# Minibinder mutations against a Nevskia limonene-1,2-epoxide hydrolase family protein

The target is a limonene-1,2-epoxide hydrolase family protein from Nevskia.

Target sequence: MTAQQTVEAFIANWPKADRFYPCVREYFTADCLYENIGVSKTTGPEEAIAWFTMMSTQLPFVSIDVDMLAIAAVGDTVLTERIDYLKDKDGNTLLTIPLMGIFKLRDGKICEWRDYFDTTPFKG

Starting binder sequence: SPDVEAEADEEARVLRVRVEGPNLMEAVRLIFGGKIEEKASGEEEREVPFEDLEKDPIHKLRVLASMFANSPFYEVEERESGNRLIVILRKR

Structure prediction before any mutation:
Amino acid sequence: MTAQQTVEAFIANWPKADRFYPCVREYFTADCLYENIGVSKTTGPEEAIAWFTMMSTQLPFVSIDVDMLAIAAVGDTVLTERIDYLKDKDGNTLLTIPLMGIFKLRDGKICEWRDYFDTTPFKG
Amino acid sequence: SPDVEAEADEEARVLRVRVEGPNLMEAVRLIFGGKIEEKASGEEEREVPFEDLEKDPIHKLRVLASMFANSPFYEVEERESGNRLIVILRKR
């Protein structure tokens, strides 16, 4: 699969509540750096899942619907413009996040993922 | 009271953890890579020897603090004194 196809396949799991945590383990390298710029940084799939789990105690999302506005690849770097919709167990949108996301791949897996978004609504 | 309070005591070689609820306990287990058993009776405080953890507890406690340092979900306090490192998370 191309780098772009791999990122598209990864994100295609997010709307499915029983696939969100498993796909993180499946697509990340053991050392994958996952960063929400200005908010959080984790290394590897277990830390990322712990971050999502702790976030879910206050924002109880179980899945993420994605509107992919643009996607492009330069070698093993994939650039995305997205709107992420965090959904609760009843399908309600808890949070809508327009963002730019960068993914870097190594050996067909994601080794770096950085999401850039407006953090003003989160600064209380 | 804090939602997570975790302390690595290098002198006693134990990790002391108190968390509010099973989801936070599972997240802590994922971070430290060990068996942090839930007690019956609703007791939420645990003391775990460092040798029972799969990950370096000092490193992972700093990771826990950094994961949420600018988070909209938790207020983070990190304290370090002598051989003790303590991380406290409170809901915003």
């Amino acid at each position: 699969m191309t780098a772009q196809q791999t990122v598209e396949a990864f994100i295609a799991n997010w709307p499915k509540a029983d696939r969100f945590y498993p796909c993180v383990r499946e697509y990340f390298t053991a050392d994958c750096l996952y960063e929400n710029i200005g908010v959080s940084k984790t290394t590897g799939p277990e830390e990322a899942i712990a971050w999502f789990t702790m976030m879910s105690t206050q924002l109880p999302f179980v899945s993420i619907d994605v509107d992919m506005l643009a996607i492009a690849a330069v070698g093993d770097t994939v650039l995305t413009e997205r709107i992420d919709y965090l959904k609760d167990k009843d399908g309600n949108t808890l949070l809508t996040i327009p963002l730019m996301g960068i993914f870097k791949l190594r050996d067909g897996k994601i080794c770096e993922w950085r999401d850039y978004f407006d953090t003003t609504p989160f600064k209380g | 009271s804090p939602d997570v309070e975790a302390e690595a005591d290098e002198e006693a070689r134990v990790l002391r953890v108190r968390v509010e609820g099973p989801n936070l306990m599972e997240a802590v287990r994922l971070i430290f890579g060990g068996k942090i058993e839930e007690k019956a009776s609703g007791e939420e405080e645990r003391e775990v020897p460092f040798e029972d953890l799969e990950k370096d507890p000092i490193h992972k406690l700093r990771v826990l603090a950094s994961m949420f340092a600018n988070s909209p979900f938790y207020e983070v306090e990190e304290r370090e004194s002598g051989n003790r490192l303590i991380v406290i998370l409170r809901k915003r």

All structures and effects on binding described here come from computation, not experiment.

## Round 1: L24M and I31G

Together, L24M and I31G are predicted to destabilize the complex severely. In the binder's first helix, Leu24 lies against target Met54 and Thr57, and Ile31 against target Ala50. The variant cannot be placed reliably. Glycine removes a nonpolar side chain and tends to loosen helices, making it a plausible cause, but neither mutation is tested alone. The starting design remains the incumbent.

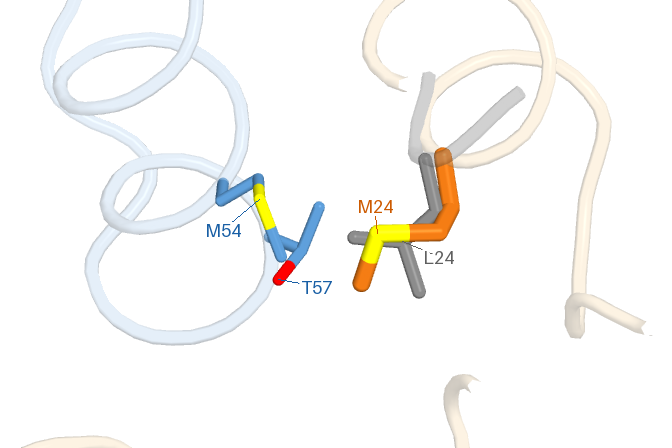
L24M laid onto the earlier pose beside target Met54 and Thr57, with the old side chain gray, the new one orange and target residues blue. Here and below, any dashes link polar atoms that lie close in one sampled model; the text follows the consensus of the predictions, so the two can differ.

## Round 2: M67A

M67A brings a large predicted destabilization and is dropped. From the binder's second helix, Met67 reaches target Thr42 on a strand and Ala50 and Trp51 on a helix. With alanine, no dependable binding arrangement emerges. A methyl group is probably too short to fill the space between those elements.

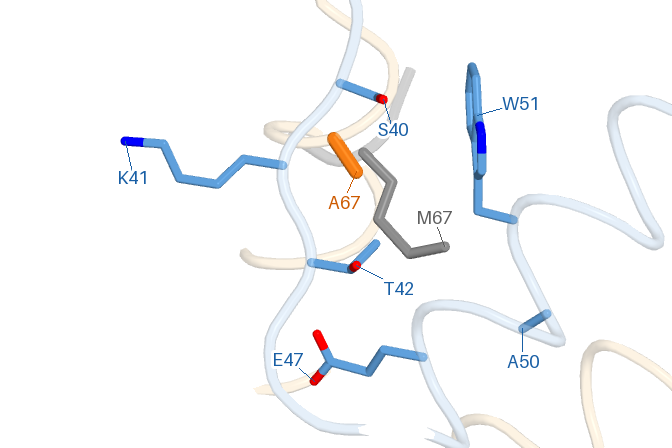
M67A laid onto the earlier pose, with target Ser40, Lys41, Thr42, Glu47, Ala50 and Trp51.

## Round 3: F73I

F73I is predicted to leave the complex far less stable, so the incumbent stands. The binder's loop residue Phe73 rests against target Met55, Gln58 and Leu59, and its backbone hydrogen-bonds to Gln58. The variant's position on the target is uncertain. Isoleucine is also hydrophobic, so the loss suggests that the ring's size or flat shape matters.

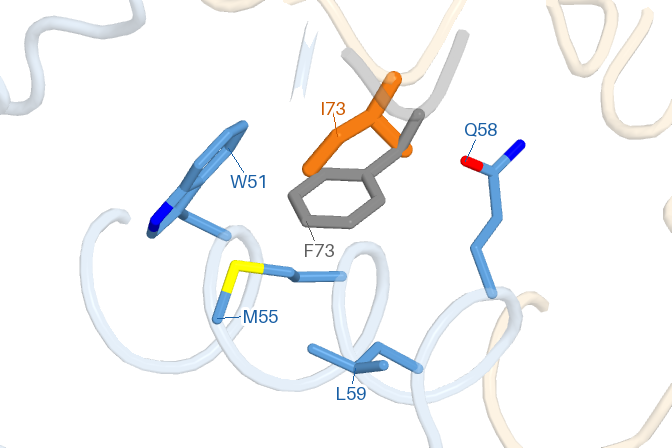
F73I with target Trp51, Met55, Gln58 and Leu59.

## Round 4: A27W and K91Q

Pairing A27W with K91Q sharply destabilizes the modelled complex, and neither is kept. Binder Ala27, in the first helix, nestles against target Ala50, Thr53 and Met54, while Lys91, on the last strand, touches target Gln58. The variant has no well-defined placement. Tryptophan may be too bulky for so close a fit, though K91Q could also contribute.

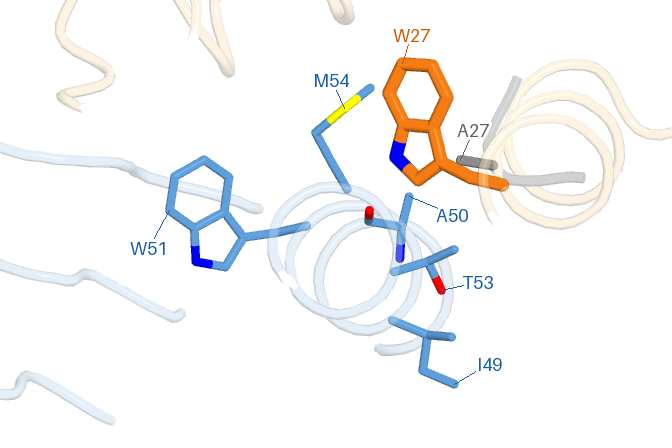
A27W with target Ile49, Ala50, Trp51, Thr53 and Met54.

## Round 5: N23Q

N23Q is predicted to stabilize the complex greatly and becomes the incumbent. Asn23, in the binder's first helix, only grazes target Thr53 and Thr57. Gln23 settles against Thr57 and hydrogen-bonds to target Ser56. Its extra methylene probably brings the amide within reach of this polar stretch of helix.

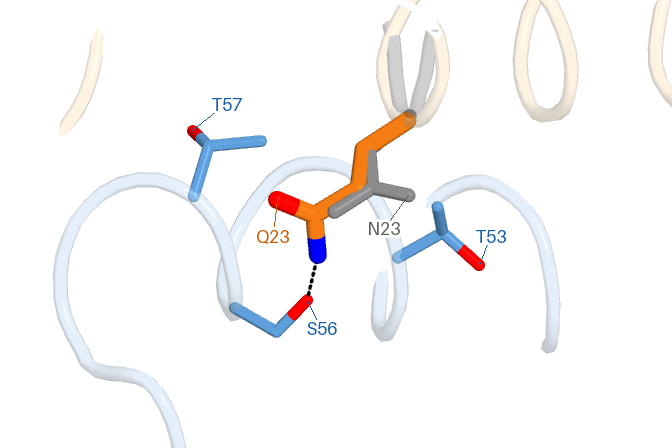
N23Q with target Thr53, Ser56 and Thr57.

## Round 6: K39R and M67A

Combining K39R with M67A causes a steep fall in predicted stability, and both are discarded. The binder's loop residue Lys39 has no lasting target contact, whereas Met67 meets target Thr42, Ala50 and Trp51. The variant cannot be positioned with confidence. Given round 2, losing methionine is probably explanation enough.

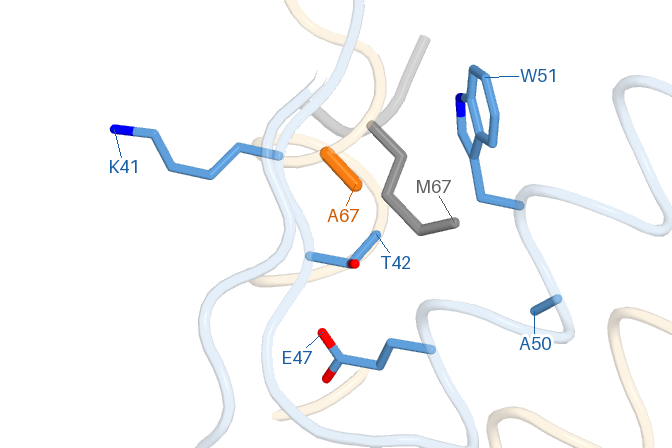
M67A with target Lys41, Thr42, Glu47, Ala50 and Trp51.

## Round 7: L24F and R92N

L24F with R92N is predicted to destabilize the complex heavily, leaving the incumbent in place. Binder Phe24 contacts target Met54 and Thr57 as leucine does, and the terminal residue 92 brushes target Gln58 before and after. Binder Met67 trades target Ala50 for Glu47, and binder Phe73 gains target Phe122. These shifts do not explain so large a loss or single out either mutation.

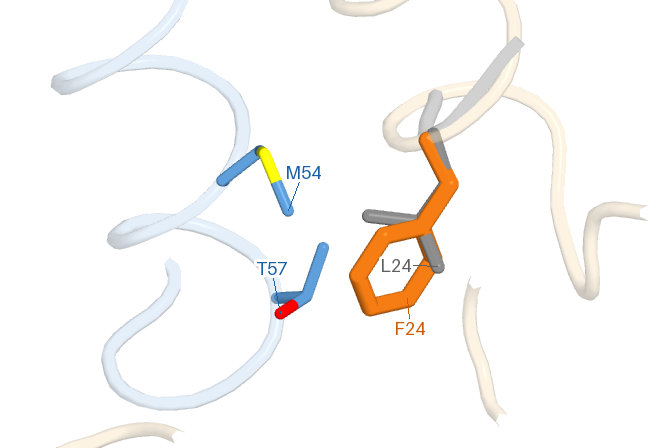
L24F with target Met54 and Thr57.

## Round 8: S1M and A69K

S1M and A69K leave predicted stability essentially unchanged and are not adopted. Both are binder loop positions with no persistent target contact before or after, which probably explains the tolerance. Binder Leu30 picks up target Glu46 without evident benefit.

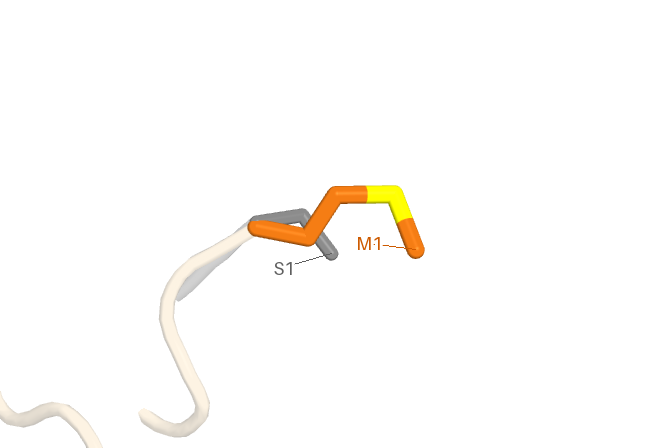
S1M, with no target residue close enough to draw.

## Round 9: M67A

Made alone on the Gln23 incumbent, M67A is again predicted to be highly destabilizing and is set aside. Binder Met67's contacts with target Thr42, Ala50 and Trp51 give way to an unresolved binding position. The gain from Gln23 apparently cannot cover for them.

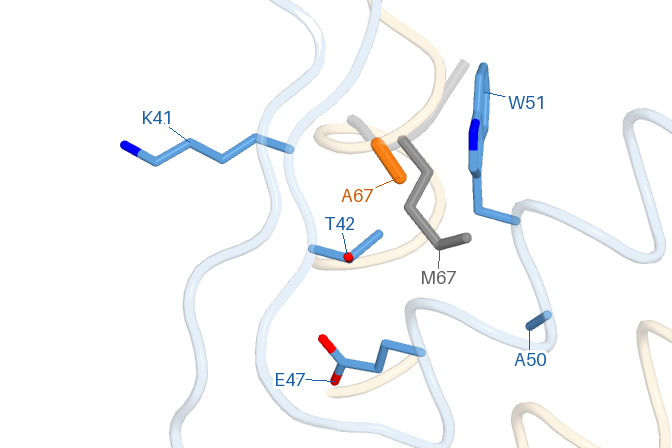
M67A with target Lys41, Thr42, Glu47, Ala50 and Trp51.

## Round 10: S1M and M67A

With S1M and M67A, the modelled complex is much less stable, so the incumbent holds. Binder residue 1 stays clear of the target. Ala67 only skims target Ser40, Lys41 and Trp51, in place of methionine's firm packing. New contacts from binder Pro72 to target Val39 and binder Phe73 to target Phe122 do not compensate.

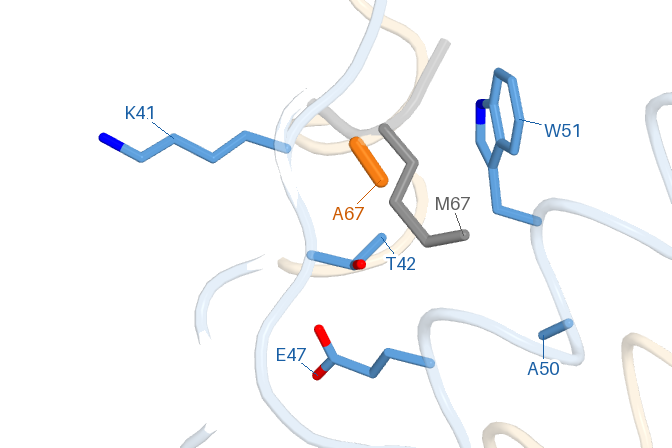
M67A with target Lys41, Thr42, Glu47, Ala50 and Trp51.

## Round 11: L24I

L24I has no appreciable effect on predicted stability and is not retained. Binder Ile24 keeps target Met54 but loses Thr57. Elsewhere, binder Leu30, Phe73 and Tyr74 gain contacts with target Glu46, Leu59 and Gln58, respectively. Binder Gln23 loses its hydrogen bond to target Ser56, while binder Val63 and Leu64 part from target Glu47 and Met54. Gains and losses seem to cancel.

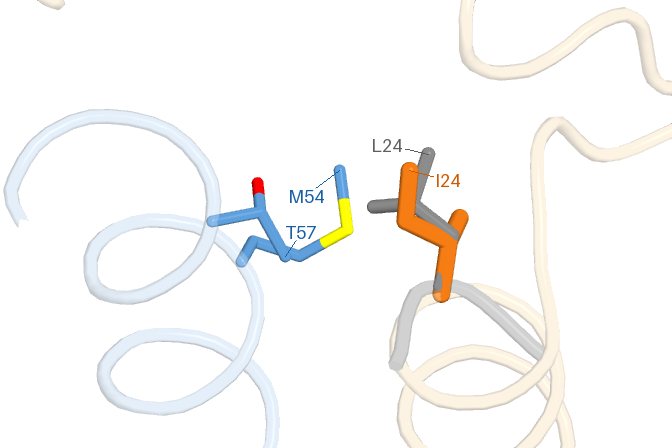
L24I with target Met54 and Thr57.

## Round 12: L24K and E54D

L24K and E54D together are predicted to stabilize the complex, and both enter the incumbent. Binder Lys24 preserves the contacts with target Met54 and Thr57, plausibly using its hydrocarbon stem while its charge stays in water. The binder's loop residue 54 makes no regular target contact as glutamate or aspartate.

Around them, binder Val4 gains target Met54, binder Leu30 gains target Glu46, and binder Tyr74 hydrogen-bonds to target Gln58. Binder Leu64, Met67 and Phe73 lose target Met54, Ala50 and Trp51, respectively. The interface appears to resettle, but neither mutation can be credited separately.

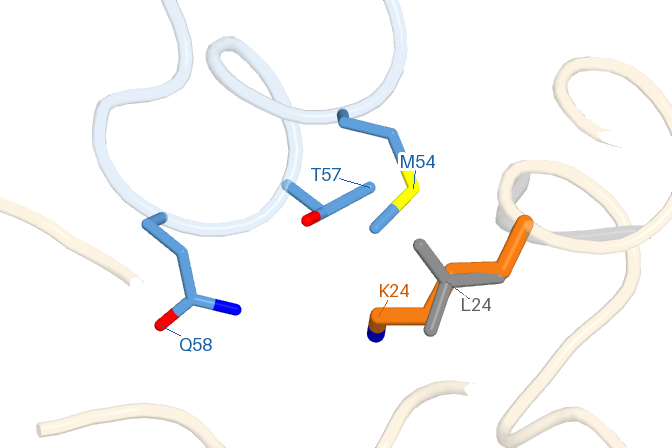
L24K with target Met54, Thr57 and Gln58.

## Round 13: S1M

On its own, S1M is predicted to be about neutral and is left out. Neither serine nor methionine at the binder's N-terminus engages the target, so the added hydrophobic surface probably has nothing to bury against.

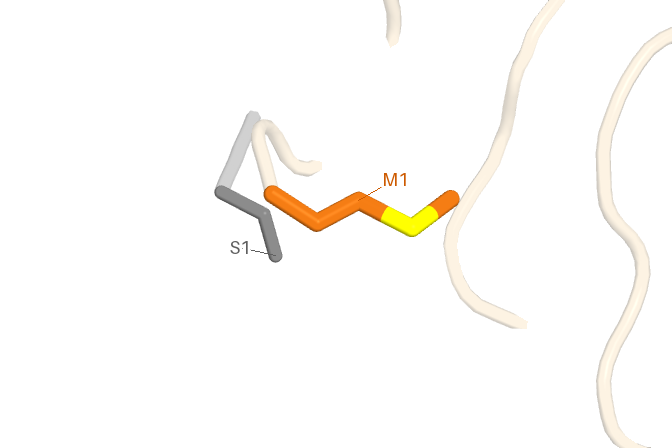
S1M, with no target residue near enough to show.

## Round 14: K24L and M67A

K24L plus M67A strongly destabilizes the predicted complex, and the incumbent is unchanged. Binder Leu24 touches target Met54 and Thr57 as lysine does, while binder Leu64 replaces Val4 against Met54. At binder position 67, packing against target Thr42 and Trp51 fades to glancing contacts with Val39, Ser40, Lys41 and Trp51. M67A is the likely main cause, and the reversion's share is unknown.

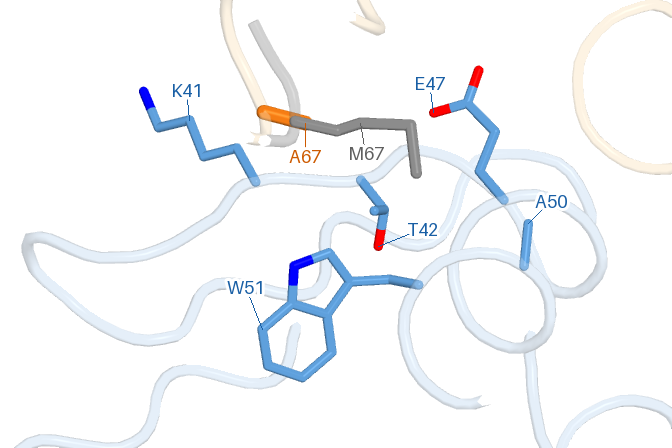
M67A with target Lys41, Thr42, Glu47, Ala50 and Trp51.

## Round 15: K39R and M67A

Applied to the newer incumbent, K39R and M67A produce a major predicted destabilization and are not kept. Binder residue 39 has no sustained target contact as lysine or arginine. Binder Ala67 makes only faint contact with target Val39 through Thr42 and with Trp51, again suggesting that the site needs a longer side chain.

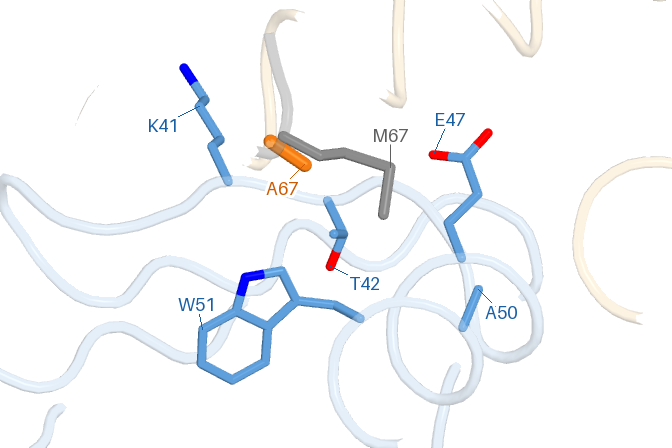
M67A with target Lys41, Thr42, Glu47, Ala50 and Trp51.

## Round 16: M67A

M67A alone is predicted to destabilize this complex severely too, so methionine stays. Binder Ala67 sits against target Glu47 instead of Thr42 and Trp51. Binder Leu30 loses target Glu46 and Ile49, and binder Tyr74 loses its hydrogen bond to the backbone of target Met54. These wider losses suggest that Met67 helps seat the whole binder.

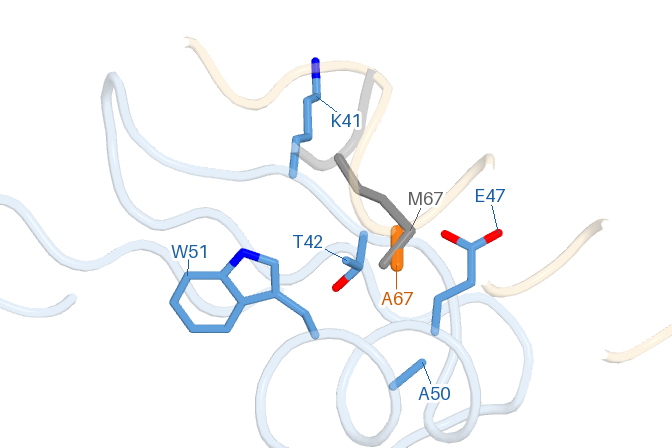
M67A with target Lys41, Thr42, Glu47, Ala50 and Trp51.

## Round 17: V14I and V28L

V14I and V28L neither stabilize nor destabilize the modelled complex noticeably, and the incumbent stands. These conservative swaps, in the binder's second strand and first helix, have no consistent target contact before or after. Binder Met67 regains target Ala50 with no clear effect.

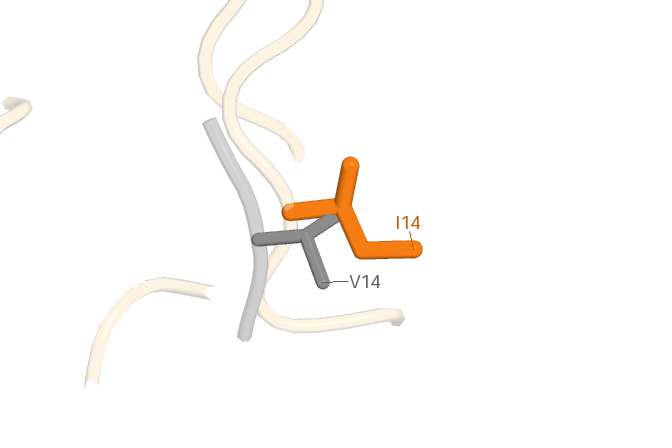
V14I, with no target residue close enough to draw.

## What the predictions favor

The best design is the round 12 incumbent, carrying N23Q, L24K and E54D. It is predicted to form a far more stable complex than the start, with a confidently modelled interface.

Final binder sequence: SPDVEAEADEEARVLRVRVEGPQKMEAVRLIFGGKIEEKASGEEEREVPFEDLDKDPIHKLRVLASMFANSPFYEVEERESGNRLIVILRKR

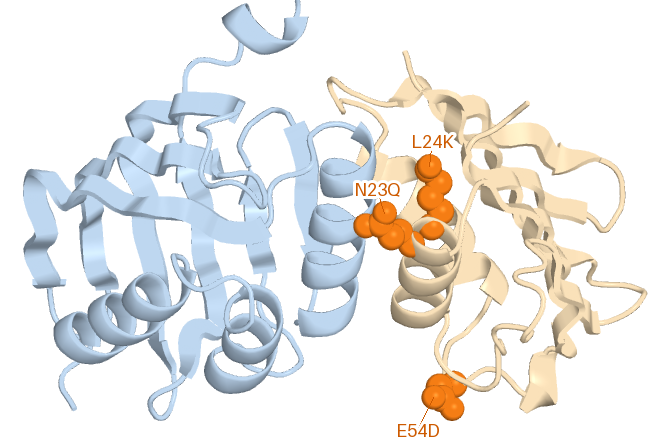
The final complex, with the target pale blue, the binder pale orange and side chains that differ from the start as orange spheres.

The predictions favor covering the target's helical surface around Ala50, Trp51 and Met54 with nonpolar side chains. Binder position 67 wants methionine's reach to target Thr42 and Trp51, and position 73 prefers phenylalanine against target Met55, Gln58 and Leu59. Binder Ala27, Leu30, Ile31 and Phe68 fill out this core, though none is tested alone.

At the rim, the predictions favor glutamine over asparagine at binder position 23. It still contacts target Thr57 in the final model, although the Ser56 hydrogen bond does not persist. Binder position 24 accepts leucine, isoleucine or, alongside Asp54, lysine. Two untested polar anchors look worth preserving: binder Lys60 forms a salt bridge with target Glu47, and binder Tyr74 hydrogen-bonds to target Thr57, Gln58 and the Met54 backbone.

The clearest things to avoid are alanine at binder position 67 and isoleucine at 73. Glycine at 31, tryptophan at 27 and phenylalanine at 24 are suspect, but each is seen only with a second mutation. Changes at binder positions 1, 14, 28 and 69, which do not engage the target, offer no clear predicted gain.